A tyrosine on one helix of the target, a viral aminoacyl-tRNA hydrolase, lay within reach of both the first and second helices of a 92-residue minibinder. All structures and binding outcomes reported here came from computation, and none from experiment.

Target sequence: MKKCYVFINRYLGDKQAGIQAAHAIARMMIQPPKEVLRWAVEHETLVLLNGGDHNDLERLMEYNCDETKMFEFREPGLNNAITAVAYVPNEAHENRIDVFKAYQKTGFEYELNTGSNAVTNDYLCDLITRSHSFRG

Starting binder sequence: MSESERARKKRRLKADIKIFEAQKAKMMRQLRAVRGDEEAMRKVVADHLGAFYFLVDLAGGEGAEVLKRLMVKMAREVKREFGVEIELDLNQ

Backbone model:
């Protein structure tokens, strides 16, 4: 099932969080990659996550690339601070997220290995699975 | 090593195998759904390999070695049932 994850600045209230998420999604839909189009037509599941503060969202955007296209919104009223980042994982990344979620359920400790044969970014996968649902 | 530690390691290994088998079952279902379409079957495999390698890395130690053997067995099963060759890189 395709999901869109939106990482939202933790200091926003619930109404503003929804508004900022909509802005990031609007940016995503200007020039949507194939994964975004499939999500929008077939699945439309939307997951709102606590994205930390603006520095955390800036760090997240450092992983934006062709394989992991991410879409930011910067709020003019907050000196163009990043308020939301939207991301639709490809199938390889979704499968990796599934493994991380399964480990979350076990309660066993784990550490990310930078020397693995992984084909996707471990940080992004870990961030998605460890992030709490957004609540303002 | 205490009995408590040995029991925990055994539970960890069982959990790792369970997670591996669940992910393998998902891949096999997706392969059956596109059976006969070689390009689609190769894409399904490619989309899962990273998750298996990642699981091996998460398990570490003796657990990683067990999962590597399961990956070899899985590759044989995929070739036998679907005719798709999986090239594994299990050197670390």
């Amino acid at each position: 099932m395709k999901k869109c994850y939106v990482f939202i600045n933790r200091y926003l209230g619930d109404k503003q969080a929804g508004i900022q998420a909509a802005h990031a999604i609007a940016r995503m839909m200007i020039q949507p990659p194939k994964e975004v189009l499939r999500w929008a037509v077939e699945h439309e599941t939307l997951v709102l996550l606590n994205g930390g503060d603006h520095n955390d969202l800036e760090r997240l955007m450092e992983y934006n690339c062709d394989e992991t296209k991410m879409f930011e919104f910067r709020e003019p009223g907050l000196n163009n601070a990043i308020t939301a980042v939207a991301y639709v994982p490809n199938e390889a990344h979704e499968n990796r997220i599934d493994v991380f979620k399964a480990y979350q359920k076990t309660g066993f400790e784990y550490e990310l290995n930078t020397g693995s044969n992984a084909v996707t970014n471990d940080y992004l996968c870990d961030l998605i699975t460890r992030s709490h649902s957004f609540r303002g | 090593m205490s009995e408590s530690e040995r029991a925990r390691k055994k539970r960890r290994l069982k959990a790792d195998i369970k997670i591996f088998e669940a992910q393998k079952a998902k891949m096999m279902r997706q392969l059956r759904a596109v059976r006969g379409d070689e390009e689609a079957m190769r894409k399904v495999v490619a989309d899962h390999l990273g998750a298996f390698y990642f699981l091996v890395d998460l398990a570490g130690g003796e657990g990683a070695e067990v999962l590597k053997r399961l990956m070899v067995k899985m590759a044989r099963e995929v070739k036998r049932e679907f005719g798709v060759e999986i090239e594994l890189d299990l050197n670390q």

The first design made the change D47F in the binder's second helix, where Asp47 had packed against the target's Glu91 and hydrogen-bonded through its backbone to Asn95. The predicted effect was strongly negative. The binder could no longer be placed reliably, suggesting that a bulky ring suited this polar spot poorly.

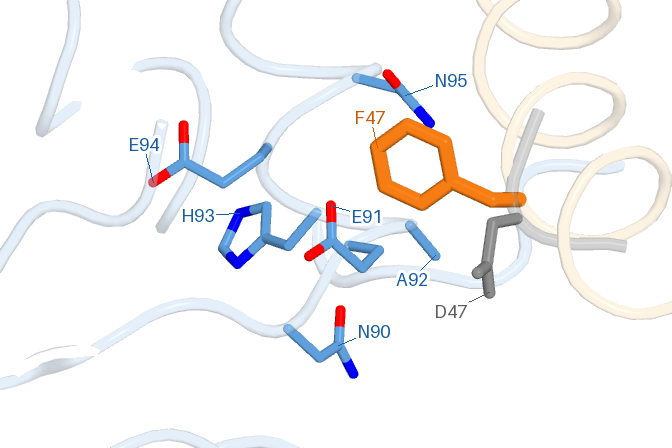
D47F is overlaid on the earlier pose near target Glu91 and Asn95, with the old side chain gray, the new one orange and target residues blue. Each close-up shows one of several predicted models, with close polar atoms joined by dashes; a bond that most other predictions lack is treated as absent in the text.

The next design combined K26R, D47W and F54N. Besides Asp47, it replaced Lys26, which had bonded to target Asn95 and Asp98, and Phe54, which had rested on Arg96, Phe100 and Asp122. It scored far below the start. No dependable pose emerged; another ring at position 47 may have contributed, but was not tested apart from the other changes.

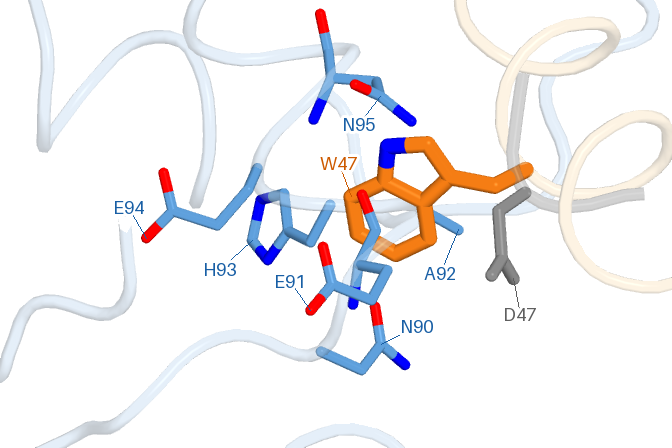
D47W is overlaid on the earlier pose beside target residues Asn90 to Asn95.

R8T, R12V and F54V altered Phe54 and two first-helix arginines. Both arginines had touched target Phe108, and Arg12 had also bonded to the Glu109 backbone. The predicted effect was neutral, so the start was retained. The binder adopted a different pose, with Val54 on target Leu12 and Leu78 and no stable contact from Thr8 or Val12, so the tie said little about the original site.

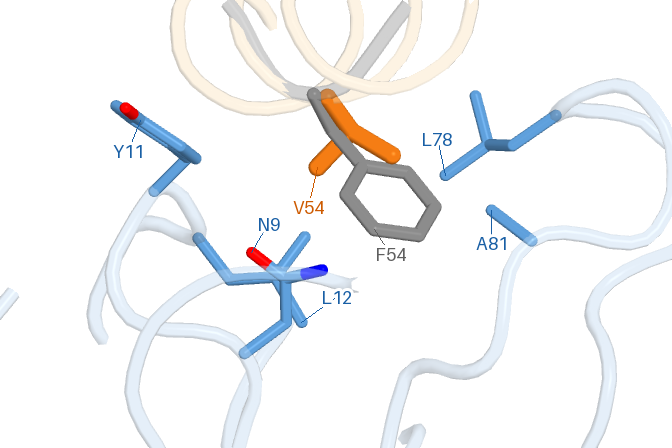
F54V is shown near target Leu12 and Leu78, with the old binder overlaid on the new pose.

A59I enlarged a second-helix alanine that only grazed target Tyr103. This design scored level with the start and was not kept. Isoleucine made equally marginal contact, apparently adding little useful surface.

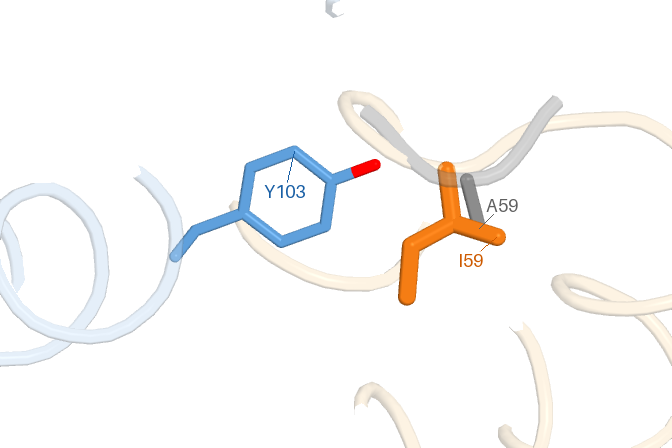
A59I is shown beside target Tyr103.

Q23M replaced a first-helix glutamine that had hydrogen-bonded to target Asn95 and packed on Val99. It was predicted to improve binding and became the best design so far. Met23 kept only the Val99 contact, while binder Arg8 gained a salt bridge to Glu109 and the Leu58 backbone bonded to Tyr103. A nonpolar side chain may have suited the valine better, although the gain could also have come from those distant adjustments.

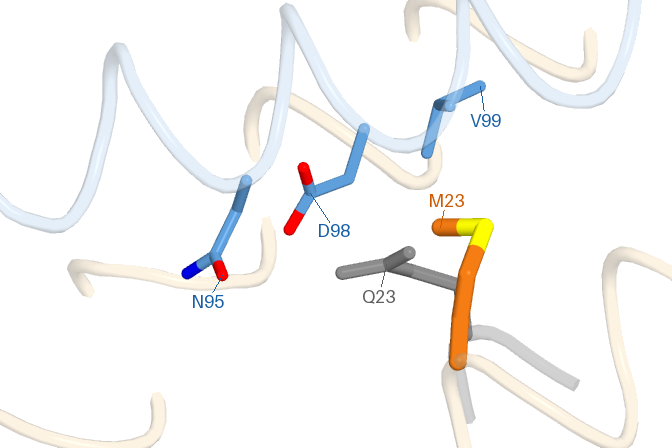
Q23M is shown with target Asn95, Asp98 and Val99.

K43N, H48R and F54W were then added to the Met23 design. Lys43 had lacked a lasting contact, His48 had touched target Asn95, and Phe54 now lay against Arg96, Phe100, Leu112 and Cys125. The combination was predicted to impair binding severely. Its placement was uncertain, and crowding by tryptophan was only one possible cause.

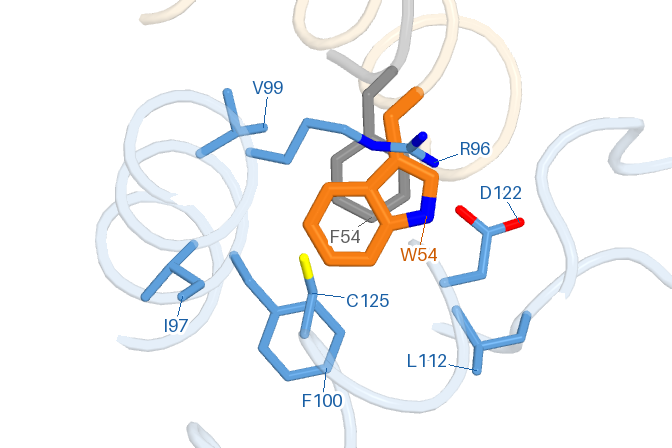
F54W is shown among target Arg96, Phe100, Leu112 and Cys125.

Another design carried R12Y, F54Y and L58I. Alongside Phe54, it changed Arg12, which had contacted target Tyr103, Phe108 and Glu109, and Leu58, which had packed on Phe100, Tyr103 and Tyr110. It scored far below the best design so far. Tyr54 lay on Arg96, Val99 and Phe100, but Tyr12 and Ile58 lacked their predecessors' hydrogen bonds to Tyr103, and Ile58 missed Phe100. Binder Arg8 also left the loop carrying Phe108, so the penalty may have had several sources.

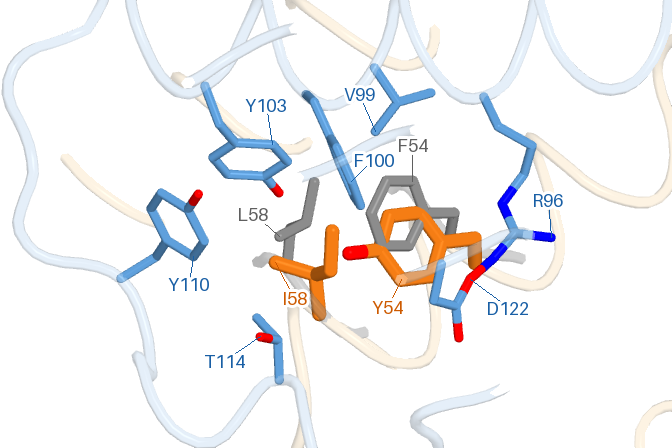
F54Y and L58I are shown with target Arg96, Val99, Phe100, Tyr103 and Tyr110.

R12K alone shortened the basic side chain that had reached target Tyr103, Phe108 and the Glu109 backbone. Predicted binding was essentially unchanged, and the change was set aside. Lysine held the first two partners but not Glu109, implying that this backbone bond was dispensable.

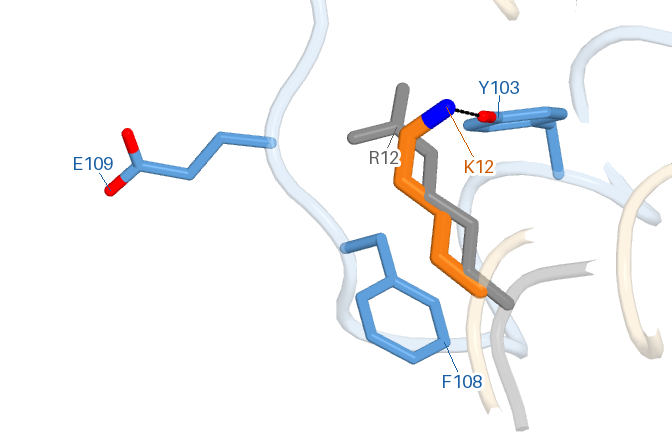
R12K is shown with target Tyr103, Phe108 and Glu109.

A15P put proline in the first helix, where alanine had sat against target Thr106. Here the predicted effect was negative and large. Pro15 touched Phe108 instead, and binder Arg8 lost both Phe108 and Glu109. Proline cannot donate a helical backbone hydrogen bond and probably distorted this segment.

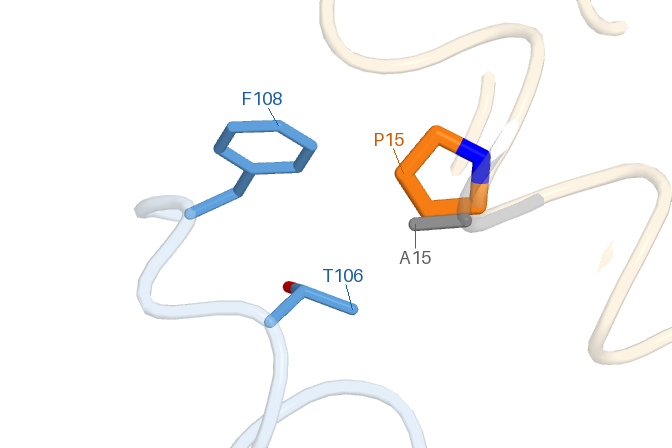
A15P is shown beside target Thr106 and Phe108.

D47P, L55Q and L58I changed the second helix at Asp47, by target Glu91 and Asn95; at Leu55, on Val99 and Tyr103; and at Leu58, in the aromatic cluster. Together they were predicted to impair binding. Pro47 preserved the old contacts and added Ala92. Gln55 hydrogen-bonded to Tyr103 but left Val99, and Ile58 again missed Phe100, so reduced nonpolar packing was a plausible cause.

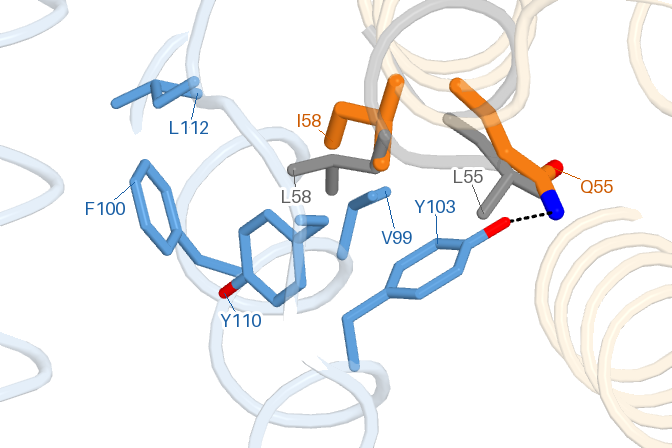
L55Q and L58I are shown with target Val99, Phe100, Tyr103 and Tyr110.

D47S substituted a small, uncharged residue for the aspartate next to target Glu91 and Asn95. It scored below the best design so far. Serine retained both contacts, leaving no local explanation, although binder Leu58 lost Phe100 and Arg8 lost its salt bridge.

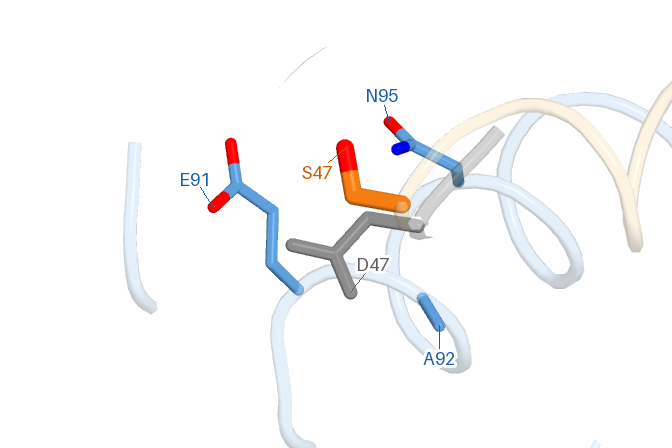
D47S is shown with target Glu91, Ala92 and Asn95.

L55M replaced the leucine spanning target Val99 and Tyr103. The predicted effect was negligible, and leucine stayed. Met55 touched only Val99, while binder Met23 moved from Val99 to Asn95; the flexible nonpolar replacement seemed to be accommodated without benefit.

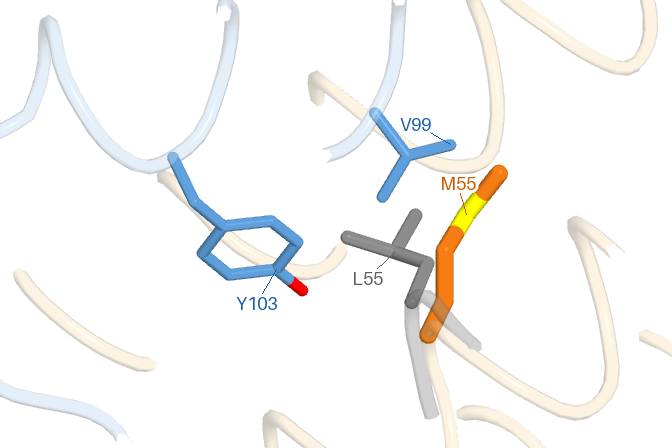
L55M is shown with target Val99 and Tyr103.

D47E lengthened the acidic side chain beside target Glu91 and Asn95. This change was predicted to impair binding. The local contacts survived, but binder Leu58 again lost Phe100. Since glutamate preserved the charge, the preference for aspartate may have reflected its particular geometry.

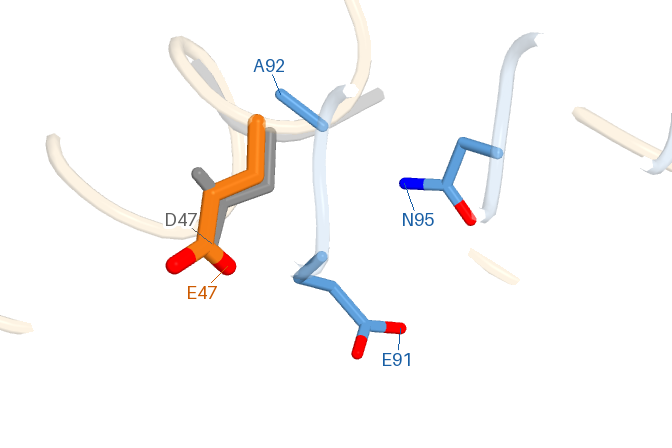
D47E is shown with target Glu91, Ala92 and Asn95.

F54L removed the ring that had packed on target Arg96, Phe100, Leu112 and Cys125. The predicted effect was positive, making this the best design so far. Leu54 kept Arg96 and Phe100 and exchanged the others for Val99, while binder Arg8 lost its salt bridge. The smaller side chain may have fitted more easily against the target helix.

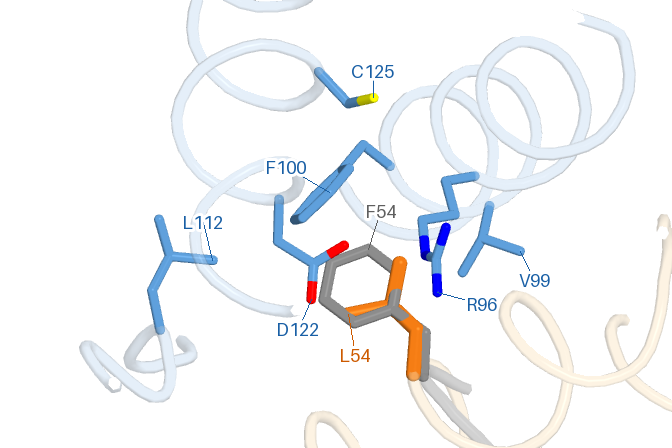
F54L is shown with target Arg96, Val99, Phe100, Leu112 and Cys125.

R12Y, G50Q and A51Q were applied to the Met23/Leu54 design. Arg12 had contacted target Tyr103, Phe108 and Glu109, Gly50 had brushed Arg96, and Ala51 had packed on Asn95. The design scored far below its parent and had no trustworthy pose. The glutamines may have crowded a close helix-to-helix approach, though Tyr12 could also have been responsible.

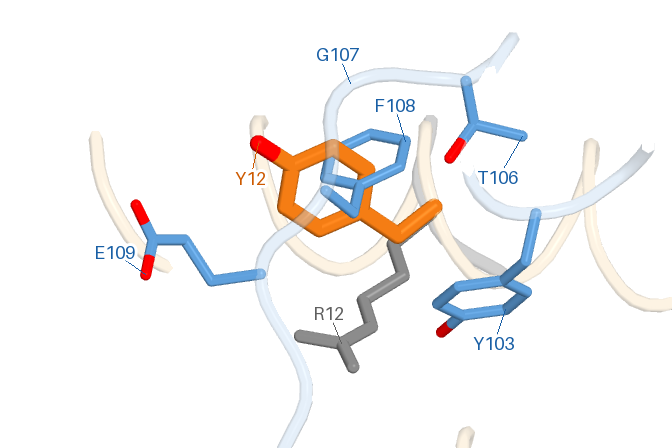
R12Y is overlaid on the earlier pose near target Tyr103, Phe108 and Glu109.

R12K, L54N and L58F changed the same arginine, the leucine on target Arg96, Val99 and Phe100, and the leucine on Phe100, Tyr103 and Tyr110. The set was predicted to improve binding and was kept. In a shifted pose, Asn54 hydrogen-bonded to Arg96 and the Ala92 backbone, Phe58 packed on Arg96 and all three aromatic residues, and Lys12 touched only Phe108. Binder Arg8 gained a salt bridge to Glu111, while Met23 and Lys26 lost their contacts. Phe58 may have taken over the nonpolar packing and freed position 54 for polar bonds, but these changes were not separated.

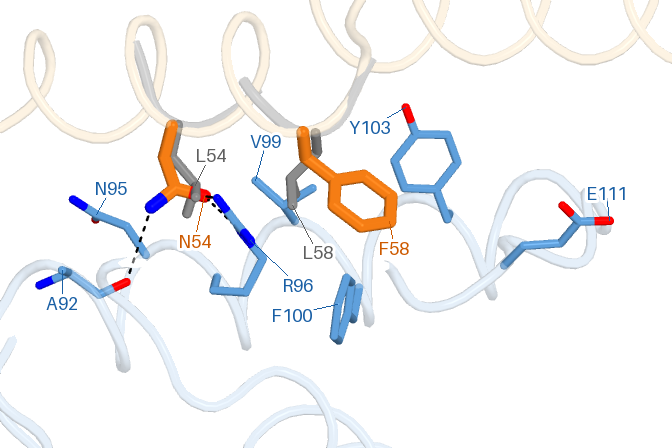
L54N and L58F are shown with target Ala92, Arg96, Phe100 and Tyr103, with the old binder overlaid on the new pose.

This design was the best overall. Carrying R12K, Q23M, F54N and L58F, it scored far above the start and had a confidently predicted interface.

Final binder sequence: MSESERARKKRKLKADIKIFEAMKAKMMRQLRAVRGDEEAMRKVVADHLGAFYNLVDFAGGEGAEVLKRLMVKMAREVKREFGVEIELDLNQ

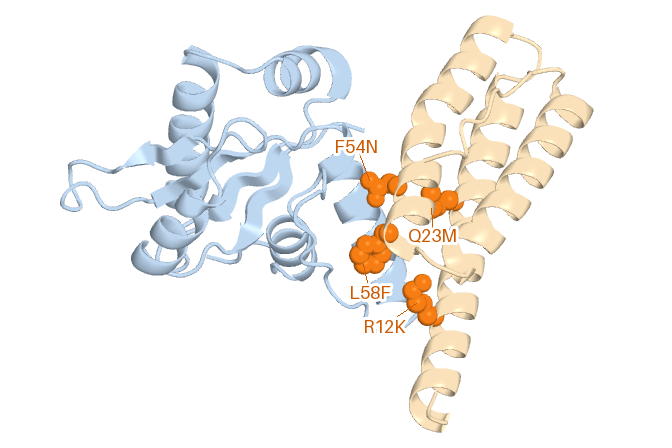
The final complex is shown with the target pale blue, the binder pale orange and side chains differing from the start as orange spheres.

The predictions favored a binder that surrounded target Tyr103, with small Ala15 and nonpolar Ile19, Leu55 and Phe58 packing against it and Asp16 supplying a hydrogen bond. Long basic side chains at binder positions 8, 11 and 12 covered the target's Phe108, with Arg8 also pairing with Glu111. Target Arg96 was met by acidic Asp57 and a modest side chain at position 54, where leucine was favored over phenylalanine and asparagine served alongside Lys12 and Phe58. Met23 and Asp47 were preferred in the earlier pose, although neither held a target contact in the final one.

The predictions argued against proline at binder position 15 and every replacement tried at 47. Larger rings at 54, tyrosine at 12, isoleucine at 58 and glutamines at 50, 51 and 55 appeared only in unfavorable combinations, so the case for avoiding each was less certain.